Mutating a nanobody against a DUF4783 protein

The target is a DUF4783 domain-containing protein from Flavobacterium alkalisoli.

Target sequence: MKKITLLLFLFLGLSSFAQENGVFVVSEGDKKITVVLDTKLPYLELNKPTLLKTYFENIDIKNSSSIARGLRKKEQCGDNCAAWELIIDEKGVVDGYFKITFYYELSGDRENKKMYVSIPVKD

Starting nanobody, numbered sequentially along the chain: QVQLQESGGGLVQAGGSLRLSCAASGSITSGYLMGWYRQAPGKQREFVAISLEGQTFYAGSVKGRFTISRDNAKNTVYLQMNSLEPEDTAVYYCNVDAFYGEYWGQGTQVTVSA

Predicted starting complex, target first:
Amino acid sequence: MKKITLLLFLFLGLSSFAQENGVFVVSEGDKKITVVLDTKLPYLELNKPTLLKTYFENIDIKNSSSIARGLRKKEQCGDNCAAWELIIDEKGVVDGYFKITFYYELSGDRENKKMYVSIPVKD
Amino acid sequence: QVQLQESGGGLVQAGGSLRLSCAASGSITSGYLMGWYRQAPGKQREFVAISLEGQTFYAGSVKGRFTISRDNAKNTVYLQMNSLEPEDTAVYYCNVDAFYGEYWGQGTQVTVSA
Repeated sequence: MKKITLLLFLFLGLSSFAQENGVFVVSEGDKKITVVLDTKLPYLELNKPTLLKTYFENIDIKNSSSIARGLRKKEQCGDNCAAWELIIDEKGVVDGYFKITFYYELSGDRENKKMYVSIPVKD
Repeated sequence: QVQLQESGGGLVQAGGSLRLSCAASGSITSGYLMGWYRQAPGKQREFVAISLEGQTFYAGSVKGRFTISRDNAKNTVYLQMNSLEPEDTAVYYCNVDAFYGEYWGQGTQVTVSA
């Protein structure tokens, strides 16, 4: 019983394993968001500027927002892509992870949706 | 863990304004989002607005009419609702989206009469 709780925490870390080379993916149904770090590292580093791109599949980027502490939009890199600068500090890190939350509206039904990625942070 | 206390709801004529407040207390980690959802009778709860450290996002139906603001020292979020329409009638819920989960207030009724 107690080992199940530990395994769930390890599975959250293993979901980061599927995001090698600085690629982090979250999906729900046919909606998909991909985060790509310019460093190609599977983690973020404290107090170091990191450039990243977010790619949206089946999500209208104009009706969406990417929100995290220290995240600032640089430019749109296409109809389904945005580029960002991210500088993280200790205040934004929980249990060794940094969370980026995505809010978006589904076309036609006006339902608001939320997804997130959790990115490991190097000590 | 997190407790939310809302205030400021009431009855208002169409075209009028209201300001909602929600104070959060308890154990809150850094980087949490605070915001507002609403639920009209017979409908699902829908997103209204969210705020994190100056970053904001609004539902399309309220953009330009509603303004979210935040006093981080008091862990309090405000929703200024202007140009109210009867379709804005709903129970408005305060929401905290923290790292480990979401927290909800009990809601405050906003009624906009024609």

All structures and binding outcomes here are computed predictions, not measurements.

Trial 1. The starting nanobody, our first template, receives Ser30→Asn/Leu52→Lys/Tyr100→Leu. Ser30 in CDR1 hydrogen-bonds to the backbone of target Lys91, Leu52 in CDR2 rests on target Ile67 and Ala68, and Tyr100 in CDR3 touches target Val94 and hydrogen-bonds to Asp95. Is predicted binding increased, decreased or unchanged? Prediction: Decreased. The variant cannot be placed reliably on the target. A charge on a nonpolar patch or the missing tyrosine hydroxyl could be responsible, but the mutations cannot be separated. The template stays.

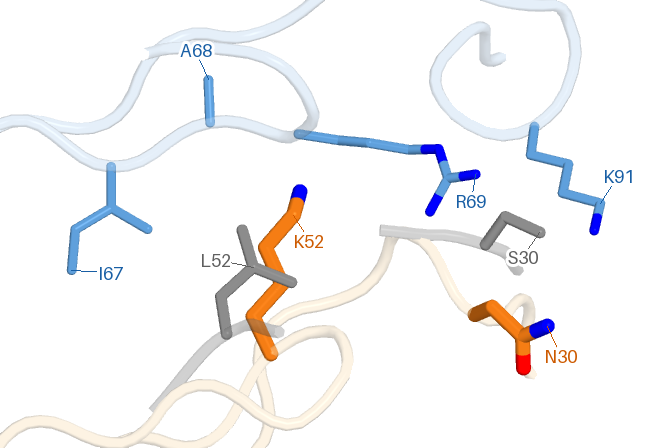
Leu52→Lys and Ser30→Asn near target Ile67, Ala68, Arg69 and Lys91, with old side chains gray, new ones orange and target residues blue. Each close-up shows one of several predicted models, with close polar atoms joined by dashes; the description keeps to bonds found in a majority of the models.

Trial 2. Thr29→Ser/Ser30→Arg/Leu33→Phe alters CDR1, where Thr29 grazes target Val94, Ser30 bonds to target Lys91, and Leu33 lies against target Ile67 and Tyr103. Should we expect binding to stay intact or change? Prediction: It changes for the worse, with no dependable binding arrangement. Arginine may be repelled by the target's lysine, or phenylalanine may crowd its neighbors. We keep the template.

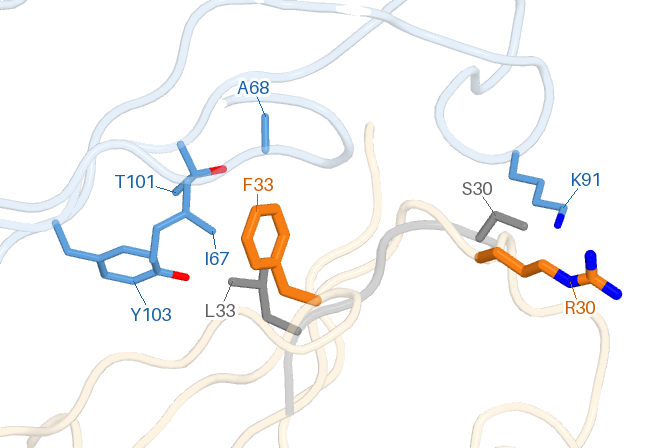
Leu33→Phe and Ser30→Arg beside target Ile67, Lys91 and Tyr103.

Trial 3. In the template, Ile50 contacts target Tyr103, Leu52 covers target Ile67 and Ala68, and Phe99 in CDR3 nestles against target Val94, Tyr97 and Lys99. What happens to predicted affinity with Ile50→Leu/Leu52→Val/Phe99→Asp? Prediction: Affinity falls, and the docking becomes uncertain. Replacing an aromatic ring with a small charged group probably sacrifices nonpolar contact, though the other mutations may contribute. The variant is dropped.

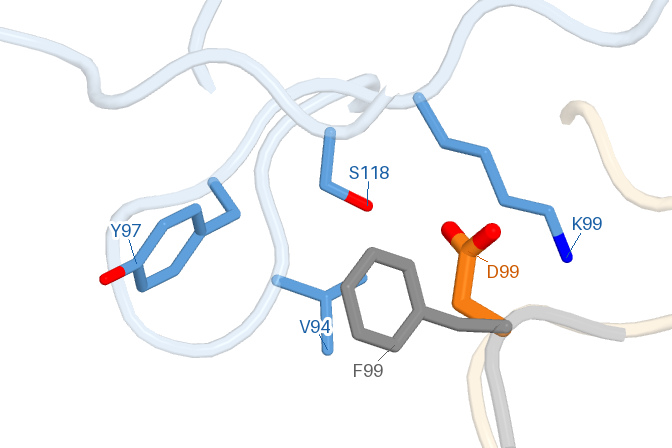
Phe99→Asp, laid onto the template's pose, with target Val94, Tyr97 and Lys99.

Trial 4. Next comes Gln55→Arg/Ala59→Val/Phe99→Trp. In CDR2, Gln55 touches target Ile67 and hydrogen-bonds to the Ala68 backbone, while Ala59 brushes target Glu105 and Asn112. Phe99 sits by target Val94, Tyr97 and Lys99. Is a colleague right to expect poorer binding than the template's? Prediction: Yes, binding weakens, and no convincing complex emerges. Arginine would bring positive charge near target Arg69, and tryptophan needs extra room, so several explanations fit. The template is retained.

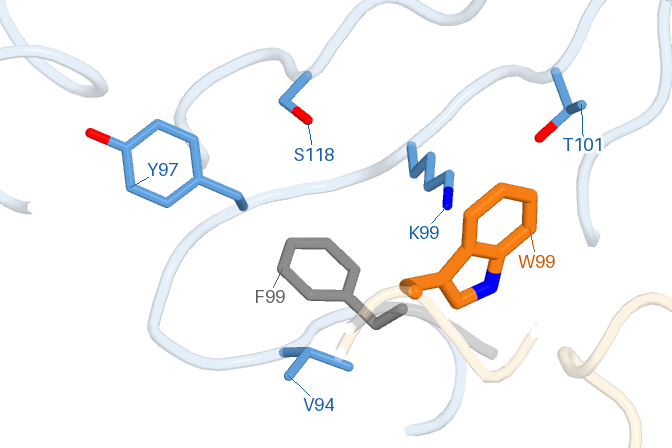
Phe99→Trp, laid onto the template's pose, near target Val94, Tyr97 and Lys99.

Trial 5. Phe57 in CDR2 spreads across target Asn63, Ser64, Ser65 and Tyr103. In CDR3, Phe99 meets target Val94, Tyr97 and Lys99, and Glu102 forms a salt bridge with target Lys114. Is Phe57→Val/Phe99→Trp/Glu102→Leu a help, a hindrance or neither for predicted binding? Prediction: A hindrance. The nanobody's position is unresolved. Valine covers less surface than a ring and leucine cannot pair with a charge, so the losses may add up. Nothing carries forward.

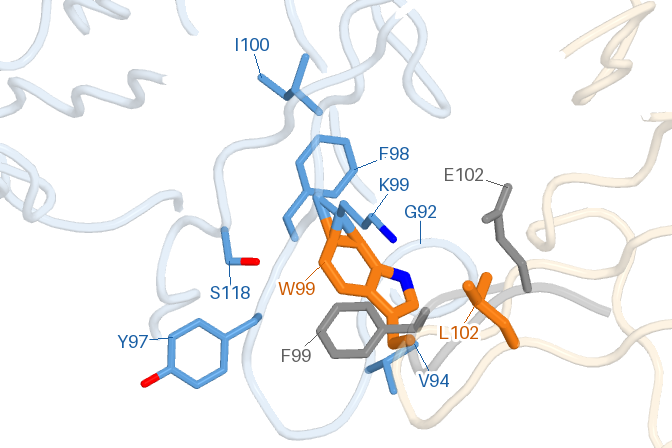
Phe99→Trp and Glu102→Leu, with target residues including Val94, Tyr97 and Lys99.

Trial 6. Asp97 in CDR3 forms salt bridges with target Lys99 and Lys114 and a hydrogen bond with target Tyr103. Would you classify predicted binding after Asp97→Ala as increased, decreased or unchanged? Prediction: Decreased, leaving no trustworthy fit. Alanine can make none of these side-chain bonds, and because it is the only mutation, it suggests that the target's lysines need an acidic partner here. Asp97 stays.

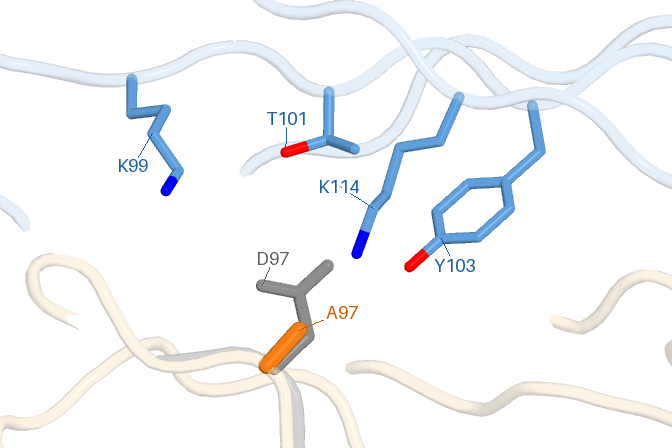
Asp97→Ala among target Lys99, Tyr103 and Lys114.

Trial 7. Consider Thr29→Ser/Phe57→Trp/Asp97→Gly. Thr29 skims target Val94, Phe57 lies over target Asn63 to Ser65 and Tyr103, and Asp97 links target Lys99, Tyr103 and Lys114. Should we expect binding to hold or shift? Prediction: It shifts for the worse, and the complex is poorly defined. Losing the acidic group could suffice, as in trial 6, so we learn little about the other mutations. The template stands.

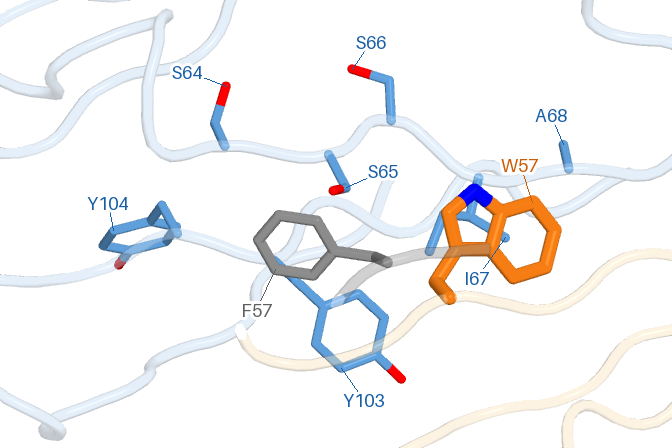
Phe57→Trp near target Ser64, Ser65 and Tyr103.

Trial 8. Leu52 sits against target Ile67 and Ala68, where a strand gives way to a loop. What does Leu52→Trp do to predicted affinity? Prediction: Affinity falls, and the nanobody finds no clear seat. Tryptophan is also hydrophobic, so the likely problem is shape, with its broad, rigid rings fitting less well than leucine's branched tip. Leu52 is kept.

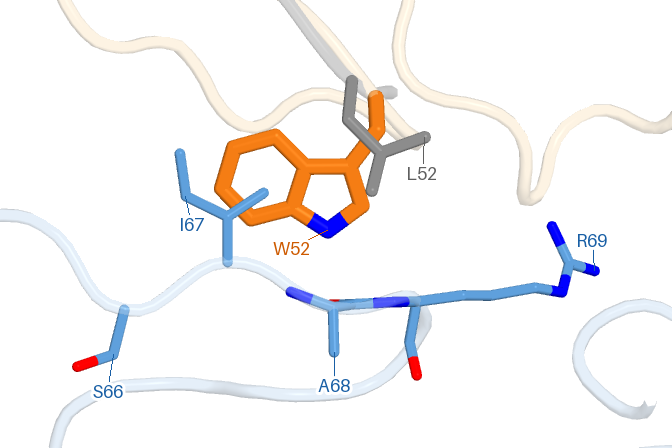
Leu52→Trp beside target Ile67, Ala68 and Arg69.

Trial 9. Phe99→Leu changes the binder residue that leans on target Val94, Tyr97 and Lys99. A colleague expects this variant to bind more poorly than the template; would you agree? Prediction: The colleague is right, and the binding mode becomes doubtful. Leucine remains nonpolar but lacks a flat aromatic face, which may be what suits the target's tyrosine and the long lysine side chain. Phe99 remains.

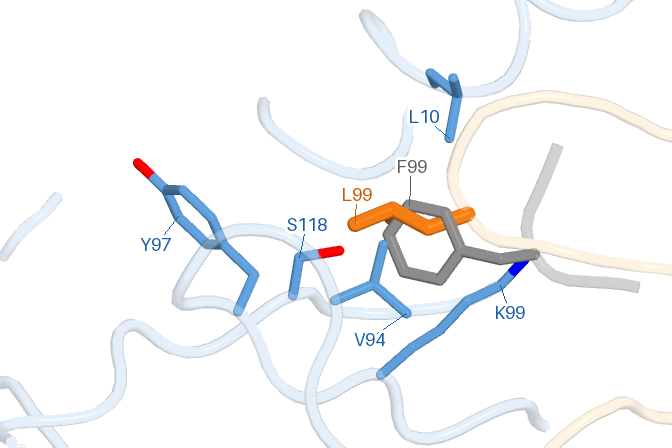
Phe99→Leu with target Val94, Tyr97 and Lys99.

Trial 10. Ala98 in CDR3 hydrogen-bonds through its backbone to target Lys99. What is your verdict on Ala98→Gly for predicted binding: help, hindrance or neither? Prediction: A large help. Gly98 keeps the backbone bond, and binder Phe57 gains contact with target Tyr104. That modest addition hardly explains so large a gain. Glycine's flexibility, or the missing methyl group, may let CDR3 settle better. This variant becomes the template.

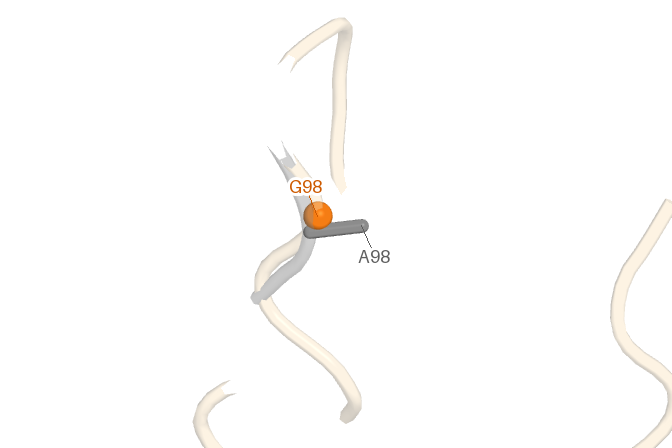
Ala98→Gly, with no target residue close enough to be drawn.

Trial 11. Gly54 in CDR2 has no lasting contact with the target. Does Gly54→Thr increase predicted binding, decrease it or leave it unchanged? Prediction: It decreases it sharply, and no reliable complex forms. No direct contact accounts for this. Glycine can adopt backbone angles that strain threonine, so it may shape the turn that presents binder Glu53 and Gln55. The template keeps Gly54.

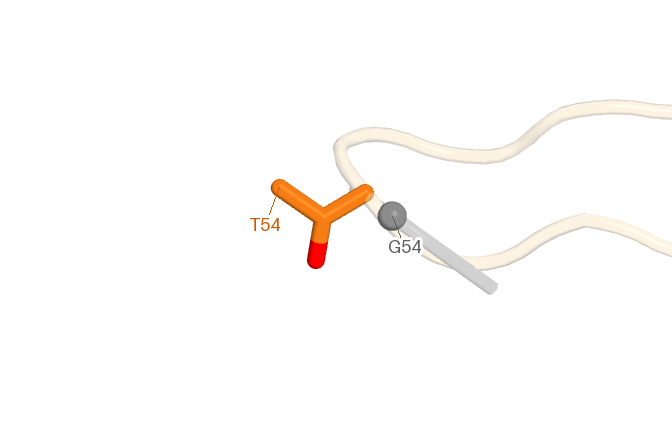
Gly54→Thr, with no target residue within drawing range.

Trial 12. In the current template, Thr29 in CDR1 makes no consistent target contact. Should we expect Thr29→Ser to preserve binding or alter it? Prediction: It alters it greatly, for the worse, and the placement is uncertain. The contacts offer no explanation. Threonine's methyl group may help hold this version of CDR1 in shape. The template is unchanged.

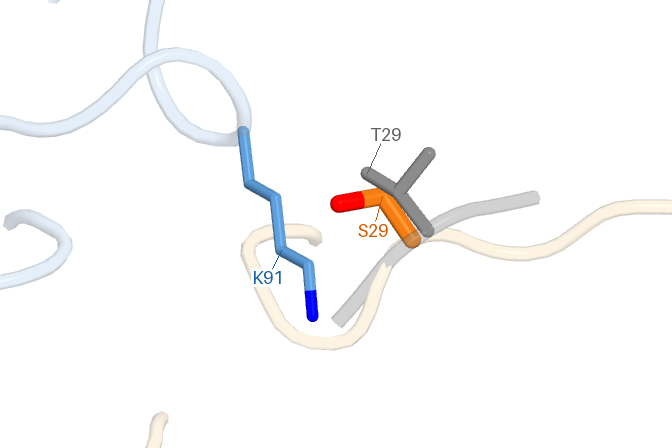
Thr29→Ser near target Lys91.

Trial 13. Ile28→Val/Thr29→Ser/Leu33→Ala removes carbon atoms along CDR1. Ile28 and Thr29 have no regular target contact, while Leu33 presses on target Ile67, Thr101 and Tyr103. What happens to predicted affinity? Prediction: Affinity rises greatly. Val28 still has no steady contact, Ser29 hydrogen-bonds to the backbone of target Lys91, and Ala33 only grazes target Ile67 and Tyr103. Binder Gln55 gains a hydrogen bond to the backbone of target Leu71. Since Thr29→Ser alone fared badly, it seems to need one or both companions, perhaps because smaller side chains let the loop reposition. All three mutations enter the template.

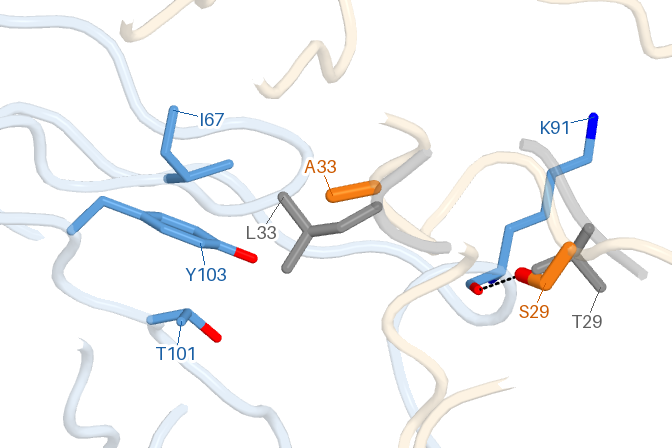
Leu33→Ala and Thr29→Ser with target Ile67, Lys91, Thr101 and Tyr103.

Trial 14. Now take Ser29→Tyr/Phe57→Leu/Phe99→Trp. Ser29 bonds to target Lys91, and Phe57 covers target Asn63 to Ser65, Tyr103 and Tyr104. Phe99 contacts target Val94, Tyr97 and Lys99, also bonding to that lysine through its backbone. Is a colleague justified in expecting weaker binding? Prediction: Yes, much weaker, with no settled orientation. Tyrosine may be too large to replace serine, and leucine may cover too little. Tryptophan at 99 has accompanied other losses, but never alone. We keep the template.

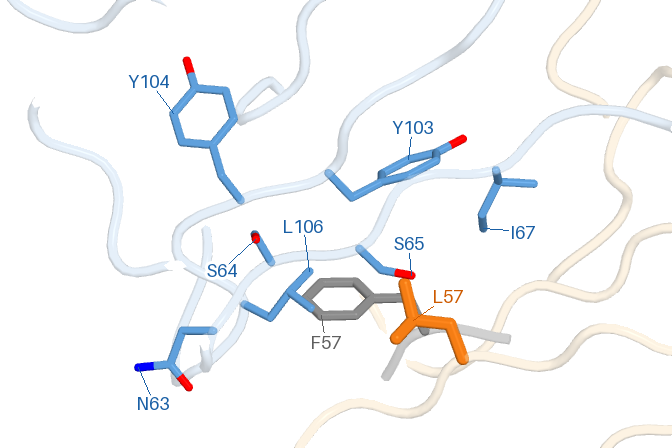
Phe57→Leu against target Asn63, Ser64, Ser65, Tyr103 and Tyr104.

Trial 15. Ser30 now hydrogen-bonds to target Arg69, and Tyr32 in CDR1 brushes target Val94. Glu53 in CDR2 lies along target Arg69, forms a salt bridge with it and bonds to the Gly70 backbone. Would Ser30→Asn/Tyr32→Lys/Glu53→Gly help predicted binding, hinder it or do neither? Prediction: It hinders it severely, and the interface cannot be modelled with confidence. Removing an acid while adding a lysine probably suits this basic surface poorly, though no single mutation can be blamed. The variant is set aside.

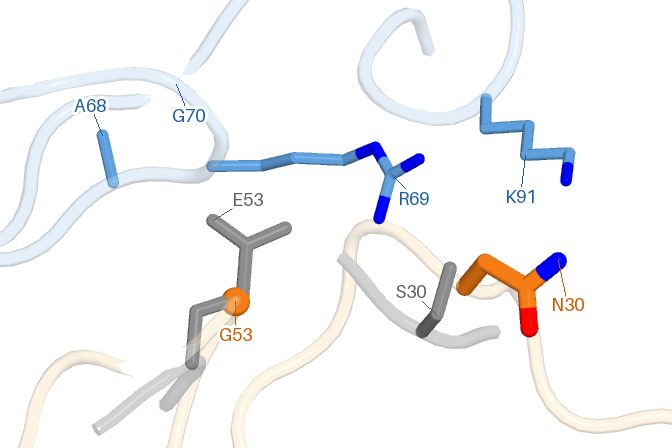
Glu53→Gly and Ser30→Asn near target Arg69, Gly70 and Lys91.

Trial 16. Glu53→Asp shortens the side chain that pairs with target Arg69 and bonds to the Gly70 backbone. Is predicted binding increased, decreased or unchanged? Prediction: Essentially unchanged. Asp53 still touches Arg69 and bonds to Gly70, but its salt bridge moves to target Arg72. Binder Phe99 loses its backbone bond to target Lys99. With two arginines nearby, either acid apparently finds a partner. The template retains Glu53.

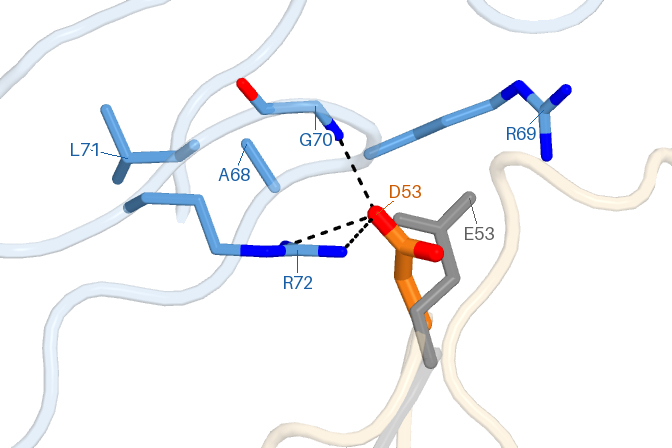
Glu53→Asp with target Arg69, Gly70 and Arg72.

Trial 17. Leu52 still rests on target Ile67 and Ala68. Should we expect Leu52→Tyr to leave binding intact or change it? Prediction: It changes it, much for the worse, and no credible docking remains. Together with tryptophan in trial 8, this suggests that the patch suits a compact aliphatic side chain better than a large ring. Leucine stays.

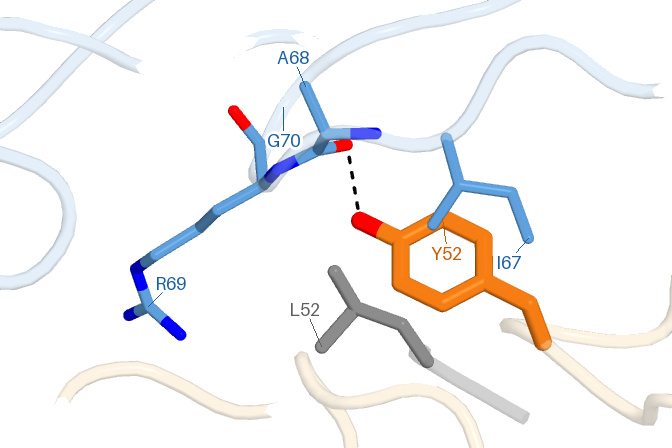
Leu52→Tyr next to target Ile67, Ala68 and Arg69.

Trial 18. Ile50 contacts target Tyr103, Leu52 meets target Ile67 and Ala68, and Phe57 spans target Asn63 to Ser65, Tyr103 and Tyr104. How does predicted affinity respond to Ile50→Leu/Leu52→Lys/Phe57→Tyr? Prediction: Affinity falls steeply, and the binding geometry is unclear. Lysine is a plausible cause, putting positive charge on a nonpolar patch beside target Arg69, but the two milder substitutions cannot be cleared. The template holds.

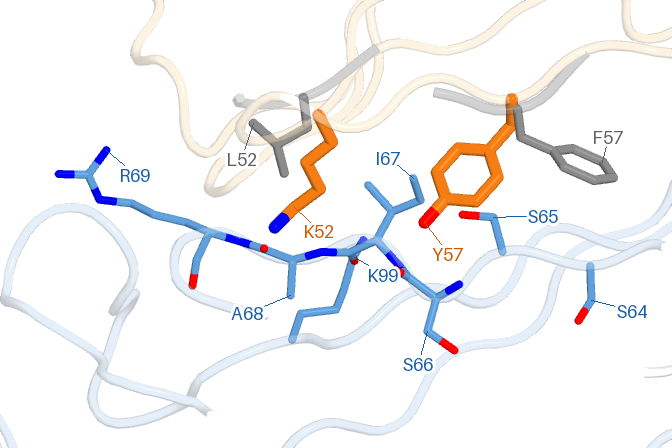
Phe57→Tyr and Leu52→Lys, laid onto the template's pose, with target Ser64, Ser65, Ile67, Ala68 and Arg69.

The best design is the template from trial 13, carrying Ile28→Val/Thr29→Ser/Leu33→Ala/Ala98→Gly. It is predicted to bind far better than the starting nanobody, with a confidently modelled interface.

Final sequence: QVQLQESGGGLVQAGGSLRLSCAASGSVSSGYAMGWYRQAPGKQREFVAISLEGQTFYAGSVKGRFTISRDNAKNTVYLQMNSLEPEDTAVYYCNVDGFYGEYWGQGTQVTVSA

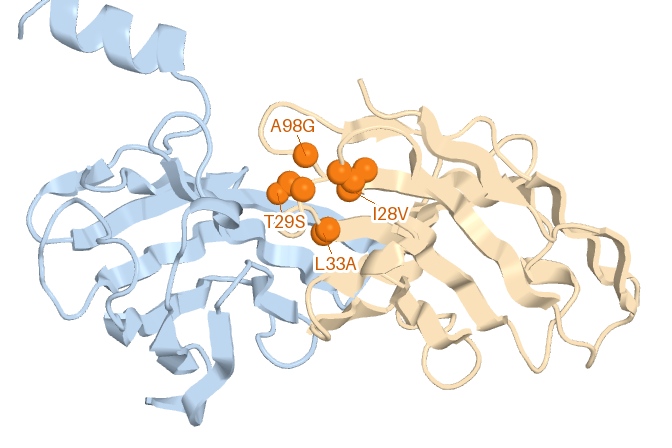
The final complex, with the target pale blue, the binder pale orange and side chains that differ from the start shown as orange spheres.

The predictions favor acids facing this target's basic residues: binder Asp97 for target Lys99 and Lys114, and Glu or Asp at binder position 53 for the arginines. Binder Glu102 also pairs with target Lys114, although it was never changed alone.

They also favor closely fitted nonpolar contacts, with binder Leu52 on target Ile67 and Ala68, and binder Phe99 against target Val94, Tyr97 and Lys99. Binder Phe47, Ile50 and Phe57 surround target Tyr103, while binder Gln55 and Tyr100 add hydrogen bonds, but these positions were not tested individually.

Small residues are favored in the binder's loops: glycine at 54 and 98, and Val28, Ser29 and Ala33 as a set. The predictions argue against removing the acid at 97, placing a large ring at 52, trading Phe99 for leucine, or introducing Ser29 by itself.